# Designing a minibinder for a bacterial peptidoglycan recognition protein

The target is a bacterial protein of the peptidoglycan recognition protein family.

Target sequence: MSTRPELGSTLNLQIDHIPEGRPNRSGSPLRPEFITVHNTDNRGKTADAEAHSRFLKNTGYYVHNGSKRWVSWHYTVDHDSCVRHLPLNEVGWHAGSSLGNSSSIGIEICMNDALNQDMAFDRAQRLIACLCYDLGFDPKMVVKPHMHWSGKLCPSLLLTNGKLGAKWANFIVGIQGYLDDISDPVGV

Starting binder: MTPEEQFDRELDRLVREFRRAQAENNYSYEKSEEELRIIDEMEALYKKYHPDLDDETIKIMIHFII

Structure prediction before any mutation:
């Protein structure tokens, strides 16, 4: 059993927002209805949460079809840290669909080489449990894979042969376990 | 054809090859040697047409392509 502040303290959360005025800082209001889970698909040795924070603050786009495509999301999680890139009341451009972007918090889970992958997933589960507690969400109803919005094979490590299965189901069970373990004030 | 159009054409070809390789690997999260080779080619393509970008940035950009 943990209190909400105790569970949150285990996240090693760092707030490092994309500066206002950057093209990938939308400024559009978000009222979260869902939480979208991604994997970074980046096995680079240094591709941790801080590397993704540098990317978002200094670049924040990819190039396709002759144009910059601006991207942003709310959290990146690795095995020892969690970085928040956007306020939770602002839209991020991460889901590959207008509906997913305008209705969800975007969370990227690192896959960098030498990363303890179980610890990264566990930290993400703790983060999502905290969010579900704070927002009154049922994880089974609101936690969506990126695939849900766009059909992209993401989060890659939580799929089996390109489809949702036991890995995804077990990821949700772990979130629920942390959420159920959050103690309210005595008598709840 | 402009360098930008050349980049887009080559990238589209590599993405199609990557999708084929994914299917041949039964969409496993553990990438095959062919999938990894194609990712290396995408990185090289980015570096050729965008030499100002560092390797860390290119690797992150490729995530949004694949």
């Amino acid at each position: 059993m943990s209190t909400r502040p105790e569970l949150g303290s285990t996240l090693n959360l760092q707030i490092d927002h994309i500066p206002e005025g950057r093209p990938n800082r939308s400024g559009s209001p978000l009222r979260p209805e869902f939480i979208t889970v991604h994997n970074t698909d980046n096995r680079g040795k240094t591709a941790d949460a801080e590397a993704h924070s540098r990317f978002l603050k200094n670049t924040g786009y990819y190039v396709h079809n002759g144009s910059k495509r601006w991207v942003s999301w709310h959290y990146t999680v690795d095995h020892d840290s969690c970085v928040r890139h956007l306020p939770l009341n602002e839209v991020g451009w991460h889901a590959g669909s207008s509906l997913g972007n305008s209705s969800s918090i975007g969370i990227e889970i690192c896959m960098n080489d030498a990363l303890n992958q179980d610890m990264a997933f566990d930290r993400a589960q703790r983060l999502i449990a905290c969010l579900c507690y704070d927002l009154g969400f049922d994880p089974k109803m609101v936690v969506k894979p990126h695939m849900h919005w766009s059909g992209k094979l993401c989060p890659s490590l939580l799929l089996t042969n390109g489809k949702l299965g036991a890995k995804w189901a077990n990821f949700i069970v772990g979130i629920q376990g942390y959420l159920d373990d959050i103690s309210d004030p005595v008598g709840v | 054809m402009t360098p930008e159009e050349q980049f887009d054409r080559e990238l589209d070809r590599l993405v199609r090859e990557f999708r084929r390789a994914q299917a041949e690997n039964n969409y496993s999260y553990e990438k095959s040697e062919e999938e990894l080779r194609i990712i290396d080619e995408m990185e090289a393509l980015y570096k050729k047409y965008h030499p100002d970008l560092d390797d860390e940035t290119i690797k992150i950009m490729i995530h949004f392509i694949i």

All structures and binding effects described here are predicted by computation, and none is measured in a laboratory.

## The binder's loop and third helix

What happens if we change the binder's tyrosine 29 to tryptophan, in a loop, and glutamate 56 to leucine, in helix 3? Predicted binding is reduced. In the parent, Tyr29 rests against target Leu157, while Glu56 touches target Ala51 and forms a salt bridge with Arg54. Leucine cannot supply that charge, but the mutant has no reliable placement, and neither edit can be singled out.

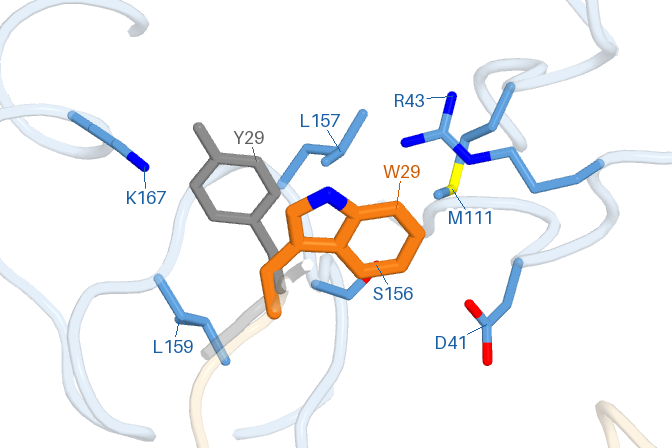
Tyrosine 29 to tryptophan, with the old side chain gray, the new one orange, and target residues including Ser156 and Leu157 blue. The close-ups each come from a single predicted structure, whose polar contacts are dashed; the text counts only contacts that most of the models share.

What about phenylalanine 64 to tyrosine, in helix 3? This sharply reduces predicted binding. Phe64 sits among target Phe55, Tyr62, Val71 and Trp73, greasy surroundings where a hydroxyl may be costly to bury. The mutant's own position is too uncertain to check this.

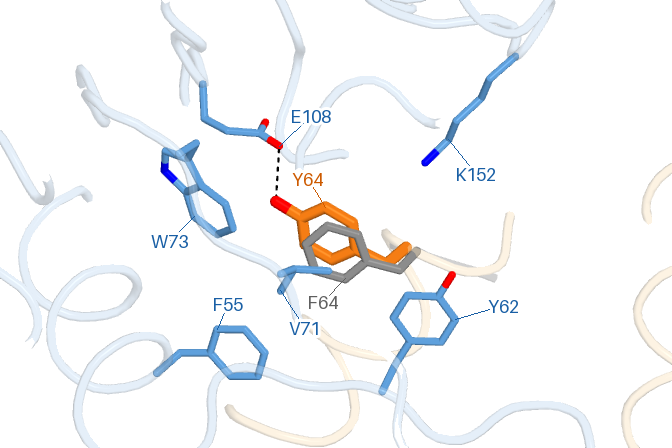
Phenylalanine 64 to tyrosine, with target Phe55, Tyr62, Val71 and Trp73.

How does the loop respond to changing tyrosine 27 to asparagine? Predicted binding improves, and this mutant becomes the parent. Asn27 still meets target Leu153 but gives up tyrosine's contacts with Asn161 and Gly162. Elsewhere, binder Tyr29 reaches target Ser156 and binder Lys31 forms a salt bridge with target Asp41, though binder His63 loses its hydrogen bond to target Glu108. Asparagine may let the loop settle more favorably.

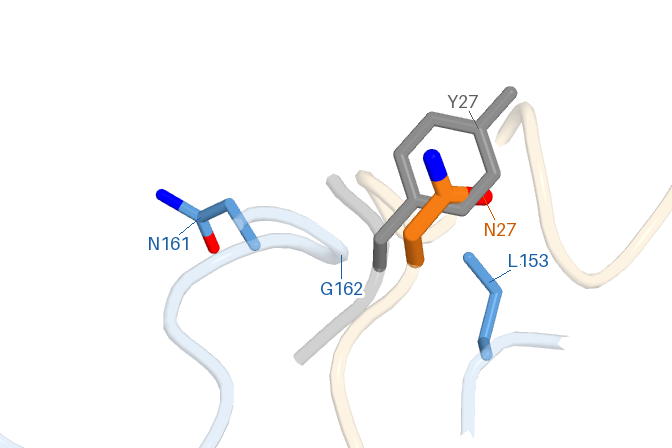
Tyrosine 27 to asparagine, beside target Leu153, Asn161 and Gly162.

What if we pair asparagine 27 to phenylalanine with isoleucine 38 to valine, in helix 2? The pair reduces predicted binding. Phe27 still touches target Leu153, and neither residue at position 38 makes lasting target contact. Binder Glu56 gains contact with target Ala51, but the Lys31 salt bridge disappears, a possible cost that either edit could cause.

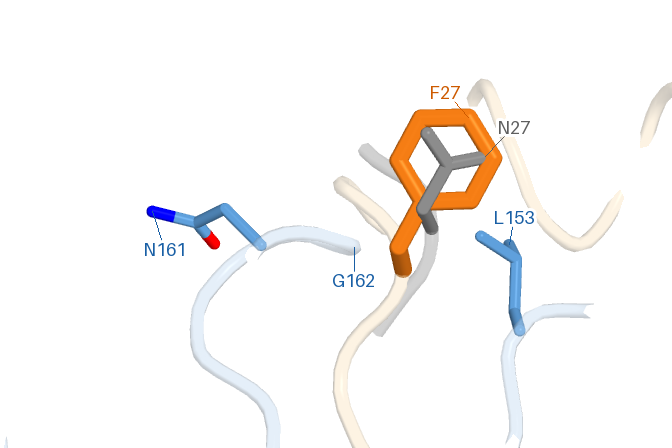
Asparagine 27 to phenylalanine, beside target Leu153, Asn161 and Gly162.

## Helix 1, the loop and position 61

And aspartate 8 to glutamate, in helix 1, together with asparagine 27 to isoleucine? Predicted binding is greatly reduced. The parent's Asp8 hydrogen-bonds to the backbone of target Asn65 and Gly66, and its Asn27 lies against target Leu153. The mutant cannot be placed with confidence, so its contacts offer no explanation.

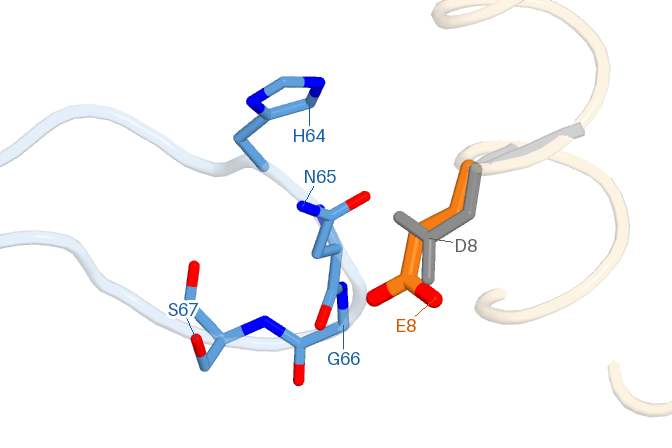
Aspartate 8 to glutamate, with the mutant overlaid on the parent's pose near target Asn65 and Gly66.

What does aspartate 8 to serine do alone? It leaves predicted binding essentially unchanged, and the parent stays. Serine keeps the hydrogen bond to target Gly66 but lets go of Asn65. Binder Leu11 and His50 also lose touch with target His64 and Val63, respectively. This part of the interface seems to tolerate some loosening.

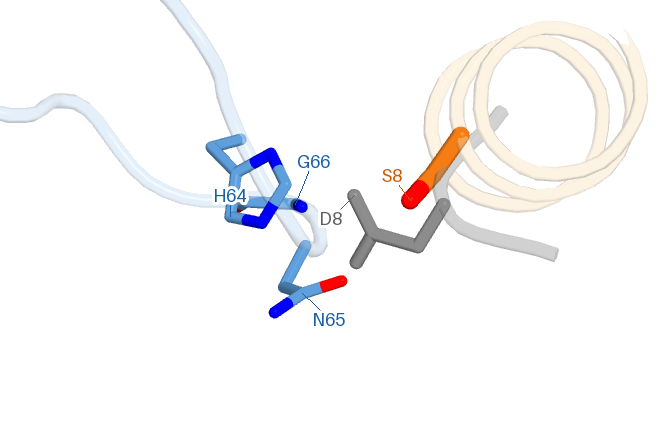
Aspartate 8 to serine, with target His64, Asn65 and Gly66.

What follows from methionine 61 to arginine, in helix 3? We get a large reduction in predicted binding. Met61 nestles against target Phe55, Tyr61 and Tyr62, whereas the mutant docks differently, with Arg61 against target Gly44. The aromatic patch probably accommodates a nonpolar chain more readily than a charge that needs water around it.

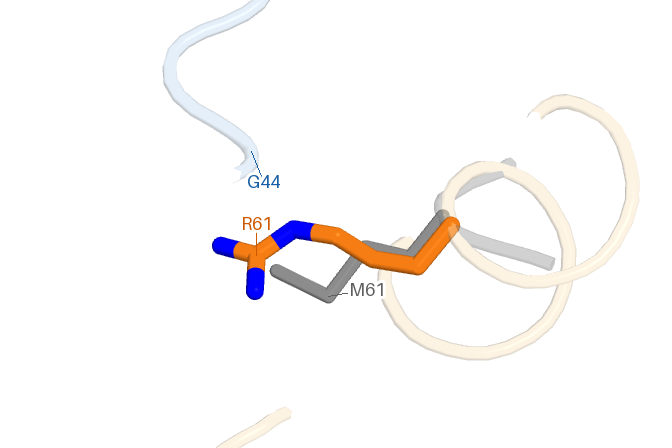
Methionine 61 to arginine, with the parent overlaid on the new pose near target Gly44.

Back in the loop, how does asparagine 27 to serine fare? Its predicted binding is reduced. Serine loses target Leu153 and only grazes Asn161, while binder Tyr29 parts from target Ser156. Contacts regained by binder Glu56 and His63 apparently do not compensate. Asparagine may offer a useful middle size, reaching further than serine without a ring's bulk.

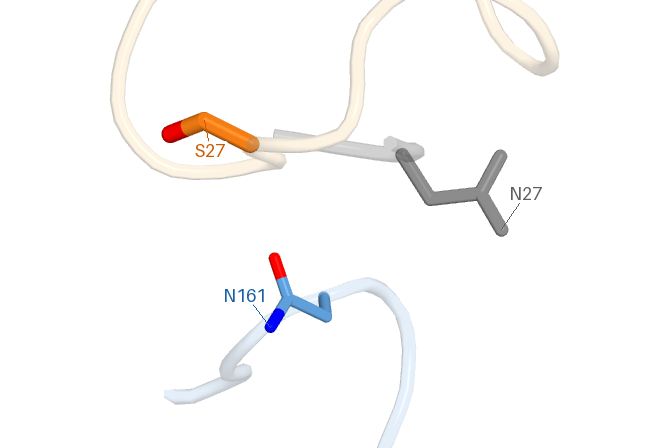
Asparagine 27 to serine, with the parent overlaid on the new pose near target Asn161.

## The target's aromatic patch

What does phenylalanine 64 to tyrosine do now that the parent carries Asn27? Once again, predicted binding is reduced. The ring keeps target Tyr62, Val71 and Trp73 and adds a hydrogen bond to Glu108, but it loses Phe55, and binder Leu11 leaves target His64. The new bond may not repay the lost packing and the cost of stripping water from a hydroxyl.

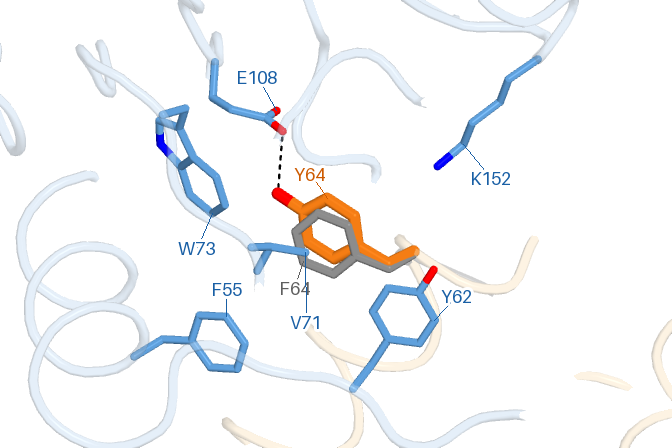
Phenylalanine 64 to tyrosine, with target Phe55, Tyr62, Trp73 and Glu108.

How about methionine 61 to glutamine? Predicted binding is strongly reduced. Glutamine touches the same target rings and even hydrogen-bonds to the backbone of target Tyr61. However, binder Leu11 loses target His64, and binder Tyr46 and His50 lose target Val63. As with arginine, polarity seems unwelcome here, and it may disturb the neighboring fit.

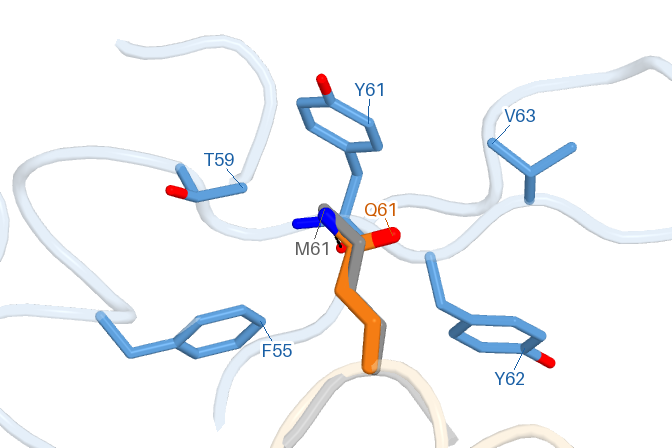
Methionine 61 to glutamine, among target Phe55, Tyr61, Tyr62 and Val63.

What would you expect from phenylalanine 64 to leucine? Predicted binding is greatly improved, making this the new parent. Leucine gives up target Val71 but keeps Phe55, Tyr62 and Trp73, and its backbone hydrogen-bonds to target Lys152. Binder His63 gains a hydrogen bond to target Asp41, while binder His50 leaves target Val63. A smaller, still hydrophobic side chain may seat the helix end better.

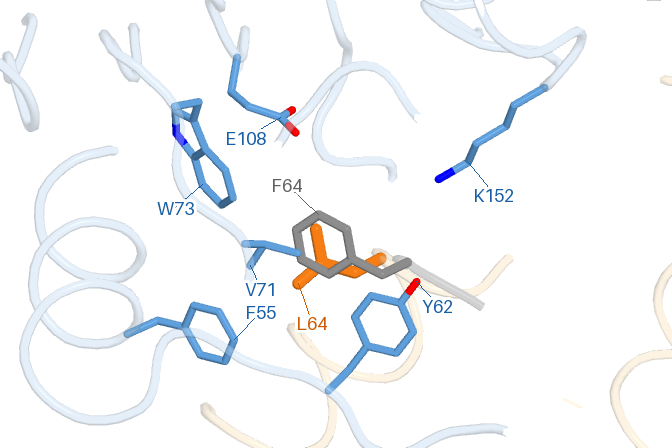
Phenylalanine 64 to leucine, with target Phe55, Tyr62, Trp73 and Lys152.

## Around the aromatic patch

What does aspartate 8 to glutamate do by itself? Predicted binding is about unchanged, so Asp8 stays. Glutamate touches target Gly66 without aspartate's hydrogen bond, binder Leu11 loses target His64, and binder Tyr46 loses its bond to target Val63. This tolerance casts suspicion on Ile27 in the earlier pair, although the parent was different then.

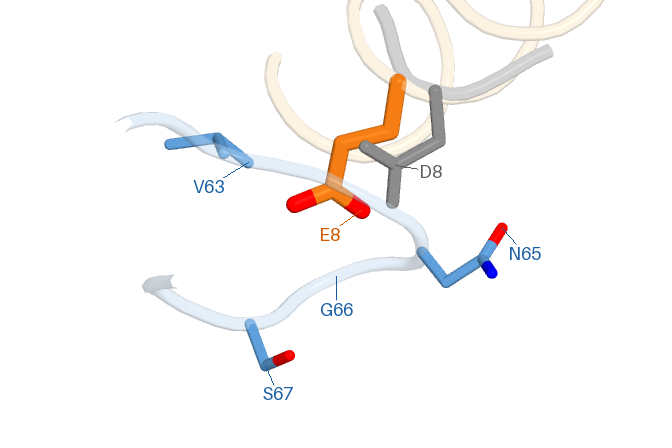
Aspartate 8 to glutamate, near target Val63, Asn65 and Gly66.

At the tip of helix 3, what comes of histidine 63 to proline with isoleucine 65 to methionine? Together they improve predicted binding, and both are carried forward. Pro63 stays against target Asp41 but loses histidine's hydrogen bonds there and its contact with Asn42. The backbone bond to target Lys152 shifts from binder Leu64 to Pro63, and the backbone of binder Lys59 now bonds to target Asn42.

Met65 keeps isoleucine's contact with target Tyr62 and also reaches His64. Proline often disrupts helices but may cost little so near the chain's end. We cannot tell which edit provides the gain.

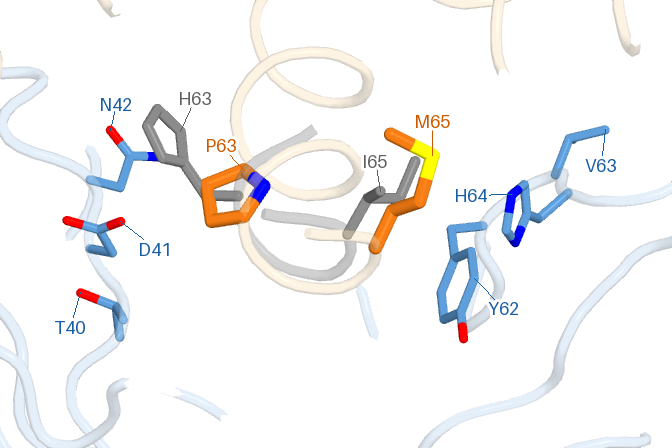
Histidine 63 to proline and isoleucine 65 to methionine, with target Asp41, Asn42, Tyr62 and His64.

What about histidine 50 to asparagine, in the loop before helix 3? Predicted binding remains much the same, and the parent is kept. Histidine leans on target Val63, while asparagine scarcely reaches it, suggesting that this contact contributes little.

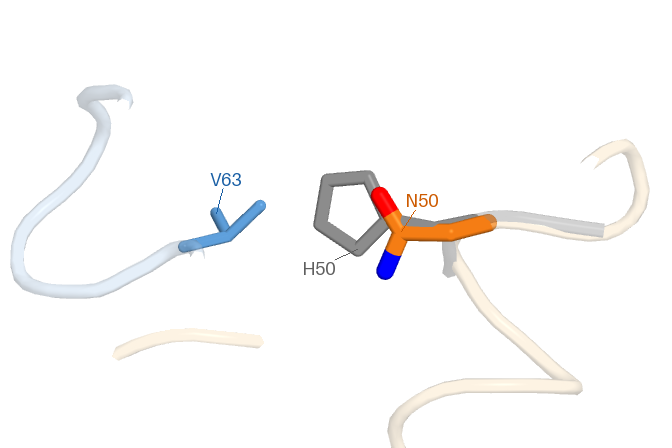
Histidine 50 to asparagine, next to target Val63.

What happens when aspartate 8 to glutamate accompanies methionine 61 to isoleucine? The mutant's predicted binding is roughly unchanged, and neither edit is adopted. Glu8 preserves contact with target Asn65 and the bond to Gly66. Ile61 loses target Tyr61 but still covers Phe55 and Tyr62, consistent with hydrophobicity mattering more here than exact shape.

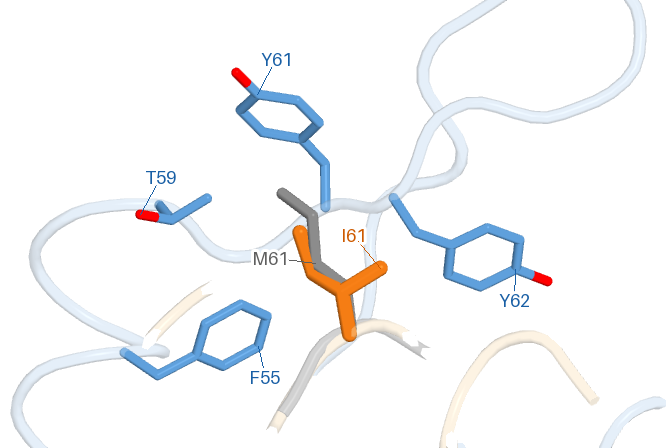
Methionine 61 to isoleucine, with target Phe55, Thr59, Tyr61 and Tyr62.

## The interface as a whole

The best design carries tyrosine 27 to asparagine, histidine 63 to proline, phenylalanine 64 to leucine and isoleucine 65 to methionine. Its predicted binding is greatly improved over the start, and its interface is modelled with confidence.

Final binder: MTPEEQFDRELDRLVREFRRAQAENNNSYEKSEEELRIIDEMEALYKKYHPDLDDETIKIMIPLMI

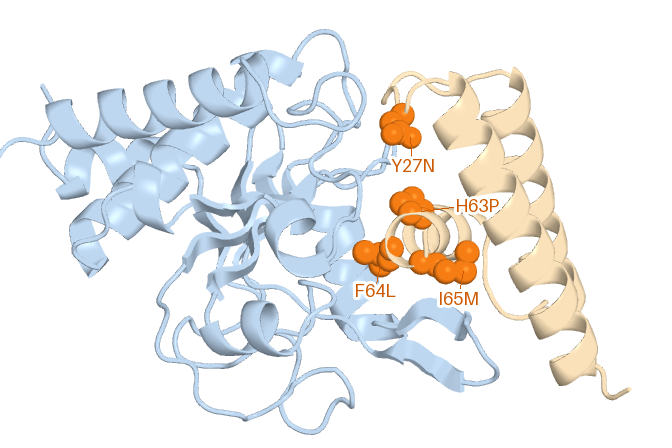
The final complex, with the target pale blue, the binder pale orange, and side chains that differ from the start as orange spheres.

So what does this target want? The predictions favor nonpolar side chains on helix 3 against target Phe55, Tyr62 and Trp73: leucine at binder position 64, and methionine, or possibly isoleucine, at 61. Beside these, they favor Pro63 and Met65 as a pair. In the loop they prefer Asn27 against target Leu153, with binder Tyr29 on target Ser156 and Leu157, and binder Lys31 paired with target Asp41. Binder positions 8 and 50 appear more forgiving.

The predictions argue against arginine or glutamine at 61, tyrosine at 64, and serine or probably bulky hydrophobic residues at 27. At the aromatic patch, they favor a close nonpolar fit even when a polar side chain offers an extra hydrogen bond.